Student: The target is a toxin from Bacteroidota, or possibly one domain of it: MAKIRLSRKAIADLDGIWDYTVETWSEDQAVVYYRQIHTSILGLNRLPAFLEKKYEIIKPGLMGHKVGHHIIFYRKHRDGSIWVVRILHERMDYQRHLKATYGP

The starting binder is an antibody Fv, numbered sequentially along VH and along VL: VH: EVQLVESGGGLVKPGGSLRLSCAASGYTDDWDFTHWVRQAPGKGLEWIGYIIIGIGKTHYNEKFKTRFTISVDKAKNSAYLQMNSLRAEDTAVYYCTRSRVGNRAFLYWGQGTLVTVSS VL: DIQMTQSPSSLSASVGDRVTITCRASEDISNKLAWYQQKPGKVPKLLIYDASSLQTGVPSRFSGTGSGTDYTLTISSLQPEDVATYFCQQTKTTPLTFGQGTKLEIK

In silico complex, binder last:
């Protein structure tokens, strides 16, 4: 019933994180980090409120959760489903990247 | 414990193609590495590449990259090796194996499946 | 690619003998080395991982030592069932590579 879904851009973000981590560190470290992010995504529907950060300035209803050096940007729908919009590095310009996600 | 069973080996002519299967049963971990390794008769072992079942990421020995493709069907707990443009030197027993994150030693081995490439 | 060279290529020994097999990597592999036993007509079996860690269920007469580029497998007292070909494998980086094997026979 309640589902966690990733946007096409969030899937691409994960692929980029994998490629970067493999190139910079190793396949083993890429698995460890990818698993950490994947586990955090699966736990978003049970995330305590104090760990959810609101990014209302960027878009009404947008939430974020930090994992390692990345932030999982997501929205909650009325039916309890969660849509992961982007997974961006903590030092990126969120407005620029999330603006491209939502478009004109 | 994991049990691995290879299938799909046989006799094929040079230039032909063959698809091998590796079915897994017992405890499975989507984050483990599933490898293909081959052994020519009376010879040593040669690593072909891996796939991580849960995320579909692959890596290949450059020697095989253009002719061999590794894939997965998670619903069947199976990995596949597609071999194209086969040559006589590809004659070998082909094994699937498993290793865990942080240790590329091969703890679990299938029984192997024989591929013979001959005119 | 990291090349693995085993020595000797073959060896005959008597039951009860201490047997050593060596494996040399073309560069430092930081103890990321595995040893396998392959009995005639059988699939390889993991004996040792991380150079010196004995895999569960492997007899204690098997041991591994070494560091850097040089590694050794030792059988402290050879048994008849130890007739096999032994392979080392570096587990540090892809492509994963194996030694050419050491065939062990009983005199």

How does it sit?

Tutor: All structures and changes in binding here are computed predictions, with no laboratory measurement behind them. The antibody lies against a mostly helical surface. In CDR-H1, VH W31 rests on target V31, Y34, R35 and H38, VH F33 meets target E27 and V31, and VH D29 forms a salt bridge with target R35. In CDR-H2, VH I52, I55 and K57 gather around target W18, with K57 also pairing with target D15. In CDR-H3, VH V101 lies against target D28 and V31, the backbone of VH G102 hydrogen-bonds to D28, and VH R104 pairs with target E27 and D28.

Student: Take VH F33→Y + VH V101→Y. Both old residues touch target V31, with F33 also on E27 and V101 on D28. What happens?

Tutor: This candidate is a poorer predicted binder, so the starting design remains the current lead. VH Y33 keeps target V31 but loses E27, while VH Y101 leaves D28 and lies across V31, V32 and R35. VH H59 gains a hydrogen bond to target E27. The larger side chains may fit less well beside the acidic pair, though neither can be blamed separately.

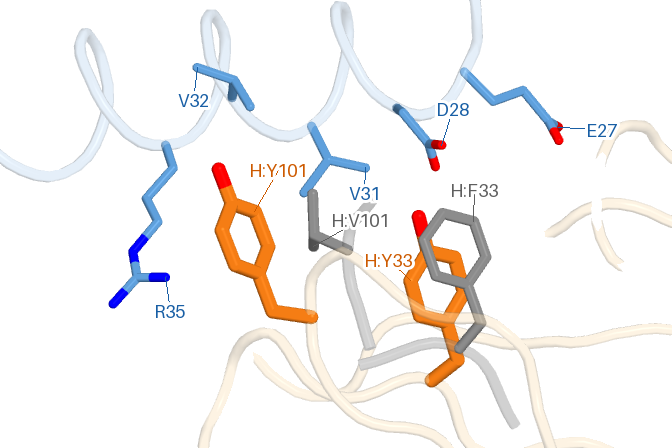
VH F33→Y + VH V101→Y near target E27, D28, V31 and R35, with old side chains gray, new ones orange and target residues blue. Dashes in these pictures mark polar contacts in a single prediction; the text goes by what most predictions agree on, which may be fewer bonds.

Student: What about VH L107→K + VL T94→F? L107 has no steady contact, and T94, in CDR-L3, only grazes target E27.

Tutor: The modelled interface improves, and this becomes the current lead. VL F94 rests against target E27, while VH K107 makes no lasting contact. VH H59 gains a hydrogen bond to E27, and VH R104 loses its salt bridge there. A ring covering glutamate's carbon stem could explain the gain, but the mutations arrive together.

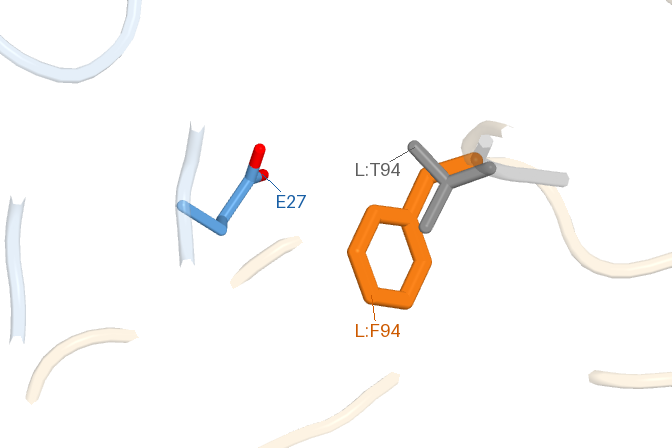
VL T94→F beside target E27.

Student: And VH G102→A? In the current lead, that glycine just brushes target D28.

Tutor: It is expected to hurt, so glycine stays. Alanine touches D28 just as lightly, and VH W31 loses contact with target V31. Glycine allows backbone shapes that other residues resist, so the methyl may nudge the loop and its neighbors.

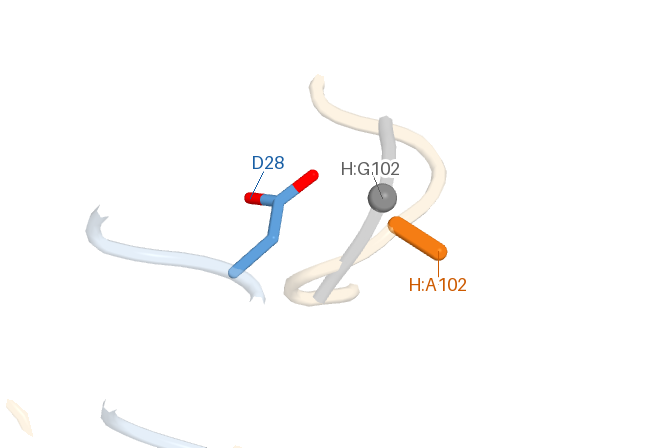
VH G102→A beside target D28.

Student: How does VH F33→L + VH Y50→L fare? F33 touches target E27 and V31, while Y50, in CDR-H2, both leans on E27 and hydrogen-bonds to it.

Tutor: The calculation strongly disfavors it, and the current lead stands. There is no reliable pose from which to read contacts. Removing both rings may leave the surface around E27 poorly filled.

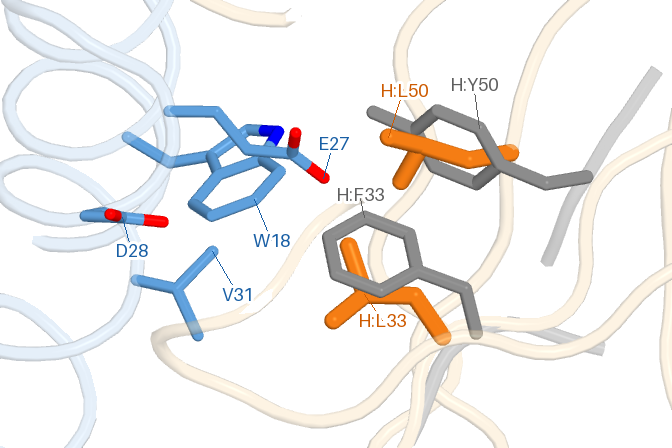
VH F33→L + VH Y50→L with target W18, E27, D28 and V31.

Student: Suppose we take VH Y50→F, removing only the hydroxyl that bonds to target E27?

Tutor: Predicted binding is about the same, and tyrosine is kept. VH F50 still lies against E27, and VH R104 regains its salt bridge there. The hydroxyl appears dispensable, perhaps because the ring does most of the work or because the salt bridge compensates.

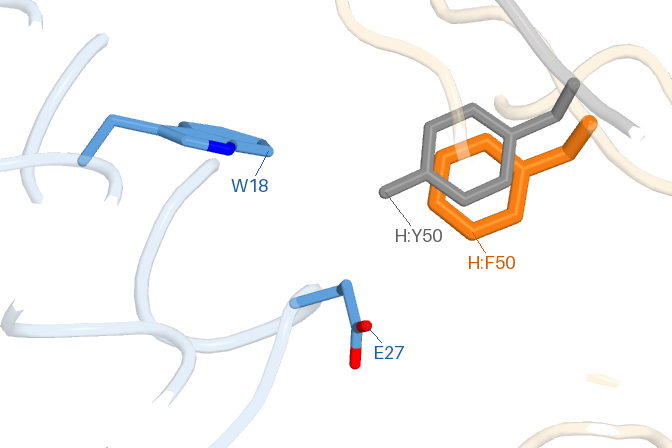
VH Y50→F near target W18 and E27.

Student: Consider VH W31→Q + VH I55→G + VH K57→F. W31 spans target V31, Y34, R35 and H38, I55 touches W18 and Y34, and K57 lies on W18 while pairing with D15.

Tutor: That is expected to be a much weaker binder, with no convincing placement, and it is dropped. It removes a broad ring, a hydrophobic side chain and a complementary charge at once, so any of them could account for the loss.

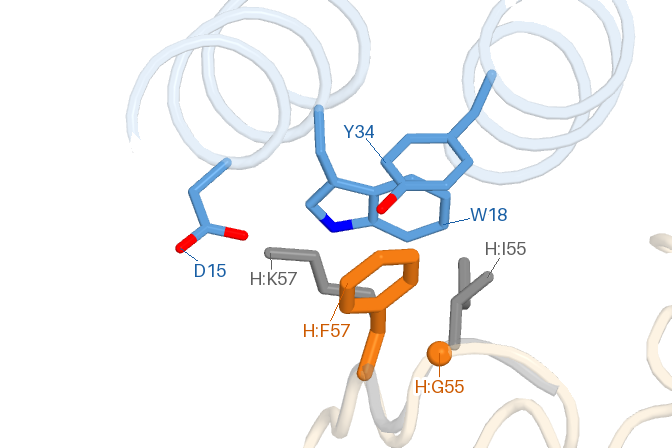
VH I55→G + VH K57→F laid onto the earlier design's pose, with target D15, W18 and Y34.

Student: What of VH R104→K, where the arginine pairs with target D28?

Tutor: The modelled interface is essentially unchanged, and arginine stays. Lysine makes the same salt bridge, which suggests that either positive side chain can serve.

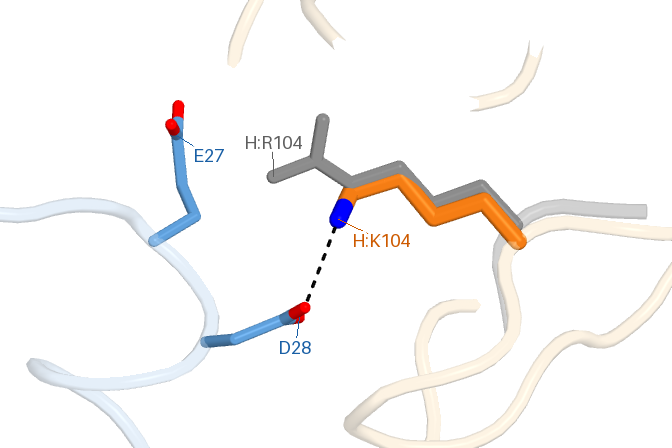
VH R104→K near target E27 and D28.

Student: How about VH I52→V + VH R100→K + VL K92→L? I52 rests on target W18, and the others have no steady contact.

Tutor: The calculation favors this candidate, so all three mutations join the current lead. VH V52 only skims target W18 and V31, and VH K100 and VL L92 make no consistent contact. The contacts don't explain the gain, and no single mutation can be credited.

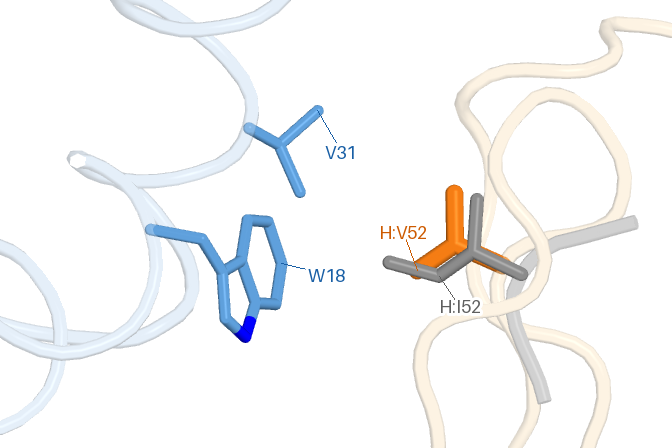
VH I52→V near target W18 and V31.

Student: Then there is VH I55→R + VH R104→K. I55 sits against target W18 and Y34, and R104 pairs with D28.

Tutor: The modelled interface deteriorates sharply, so neither is adopted. VH R55 keeps Y34 but loses W18, while VH K104 preserves the salt bridge. Since R104→K alone made little difference earlier, the likelier cause is placing a long, charged side chain where a compact hydrophobic one met both rings.

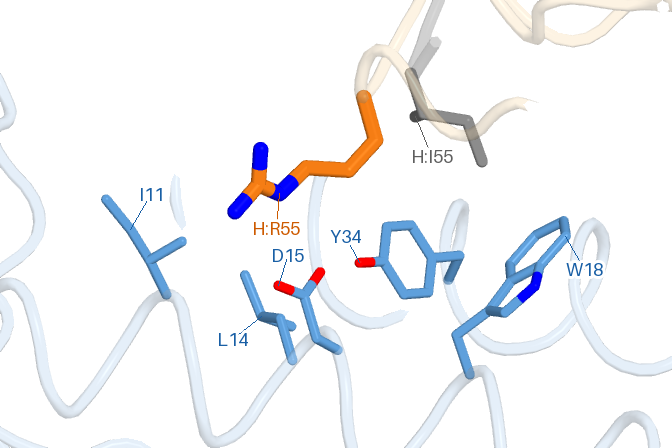
VH I55→R near target L14, D15, W18 and Y34.

Student: What happens with VH W31→Y + VH Y50→R + VL F94→L? W31 covers target V31, Y34, R35 and H38, and both other rings lie on E27.

Tutor: It is a far poorer predicted binder and is set aside, with no trustworthy pose. Arginine might seem a natural partner for E27, but this combination strips two rings from that glutamate and shrinks the tryptophan. Lost surface contact is a plausible cause.

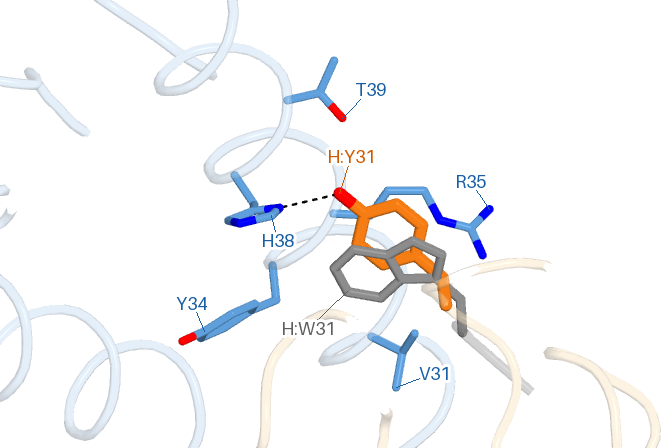
VH W31→Y near target V31, Y34, R35 and H38.

Student: And VH W31→L + VH R104→Y + VL F94→Y? W31 covers that same patch, R104 pairs with target D28, and F94 touches E27.

Tutor: These are expected to hurt badly, and the current lead holds. VH L31 retains target V31, Y34 and R35 but misses H38. VH Y104 trades the salt bridge for a hydrogen bond and packing with D28, and VL Y94 stays on E27. Elsewhere, VH D29 pairs with target R35, VH K57 pairs with target D19, and VH V52 settles on target W18. Those gains apparently fail to offset other changes, perhaps the shorter reach at VH 31 or the lost charge at VH 104.

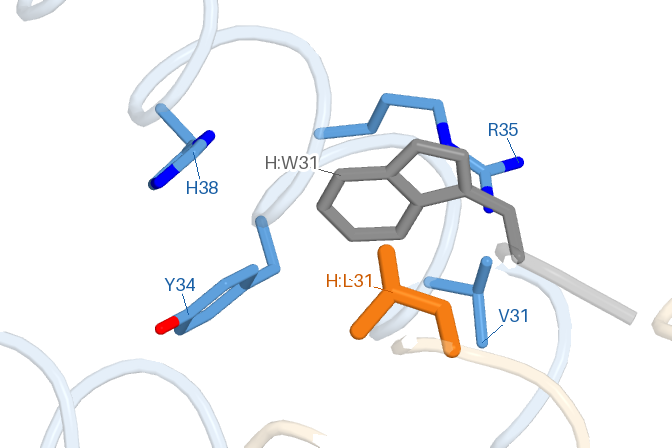
VH W31→L near target V31, Y34, R35 and H38.

Student: What does VH F33→M do, given that the ring touches target E27 and V31?

Tutor: We get a much poorer predicted binder, so phenylalanine remains. Methionine keeps E27 but loses V31. Hydrophobicity alone seems insufficient, and phenylalanine's shape probably lets it meet both. That fits the earlier tyrosine and leucine candidates, although those carried other mutations.

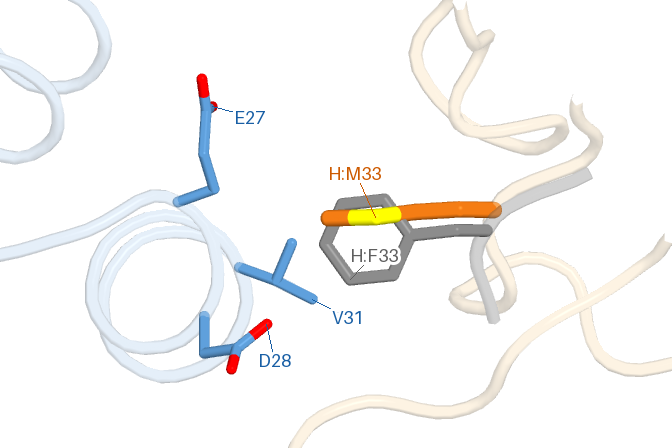
VH F33→M near target E27, D28 and V31.

Student: How does VH I55→K fare, replacing the contact with target W18 and Y34?

Tutor: It is strongly disfavored by the calculation, yields no dependable pose, and is not kept. As a lone mutation, it shows that this position is sensitive. Together with the arginine and glycine candidates, it suggests that this aromatic patch prefers a substantial, uncharged partner.

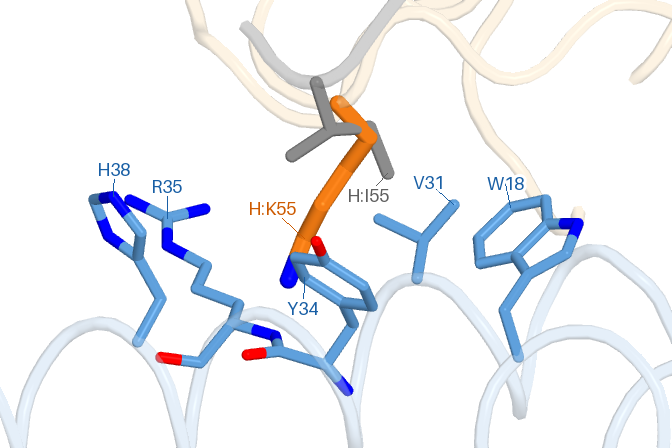
VH I55→K laid onto the earlier design's pose, near target W18, V31 and Y34.

Student: Take VH V101→A + VH G102→Q + VL F94→I. V101 touches target D28 and V31, G102 grazes D28, and F94 rests on E27.

Tutor: A much weaker binder is expected, and the current lead is unchanged. The pose is too uncertain to interpret. Replacing the glycine may strain the loop, as suspected with alanine, but the smaller side chains at VH 101 and VL 94 could also contribute.

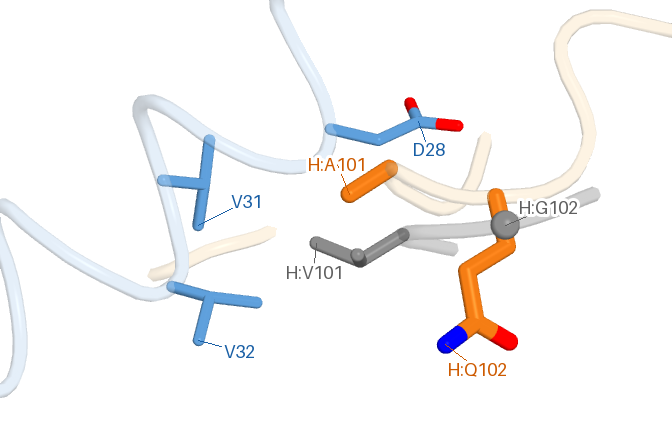
VH V101→A + VH G102→Q near target D28, V31 and V32.

Student: What about VH G54→A, in CDR-H2, where the glycine has no steady contact?

Tutor: It is expected to help, and it enters the current lead. Alanine has no steady contact either, but the salt bridge from VH D29 to target R35, present at the start and absent from the previous lead, returns. Alanine might steady the loop beside VH I55, though the contacts don't establish that.

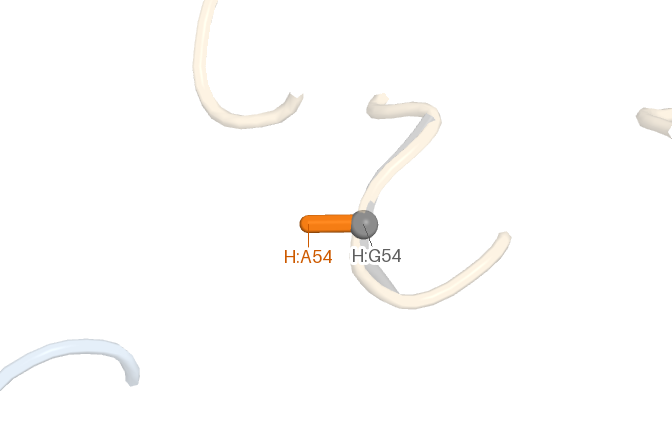
VH G54→A, with no target residue close enough to be drawn.

Student: Which design is best overall?

Tutor: That one, carrying VH I52→V + VH G54→A + VH R100→K + VH L107→K + VL K92→L + VL T94→F. It is a far better predicted binder than the start, with a confidently modelled interface. Its sequence is: VH: EVQLVESGGGLVKPGGSLRLSCAASGYTDDWDFTHWVRQAPGKGLEWIGYIVIAIGKTHYNEKFKTRFTISVDKAKNSAYLQMNSLRAEDTAVYYCTRSKVGNRAFKYWGQGTLVTVSS VL: DIQMTQSPSSLSASVGDRVTITCRASEDISNKLAWYQQKPGKVPKLLIYDASSLQTGVPSRFSGTGSGTDYTLTISSLQPEDVATYFCQQTLTFPLTFGQGTKLEIK

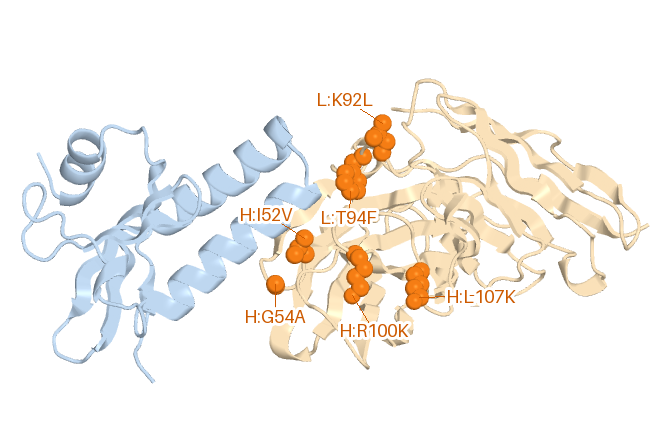
The whole final complex, with the target pale blue, the binder pale orange and side chains that differ from the start as orange spheres.

Student: So what does this target want from a binder?

Tutor: The predictions favor close hydrophobic packing flanked by complementary charges. Tryptophan at VH 31 spans target V31, Y34, R35 and H38, phenylalanine at VH 33 meets E27, D28 and V31, and isoleucine at VH 55 covers W18 and Y34. Target E27 is surrounded by tyrosine or phenylalanine at VH 50, phenylalanine at VL 94 and a hydrogen bond from VH H59. Valine at VH 101 and glycine at VH 102 sit against target D28, which accepts arginine or lysine at VH 104. VH D29 and K57 pair with target R35 and D15, and alanine is preferred over glycine at VH 54.

The clearest things to avoid are a positive charge at VH 55, methionine at VH 33 and even a small side chain at VH 102. Replacing VH W31 also looks unfavorable, though that evidence comes only from combined mutations.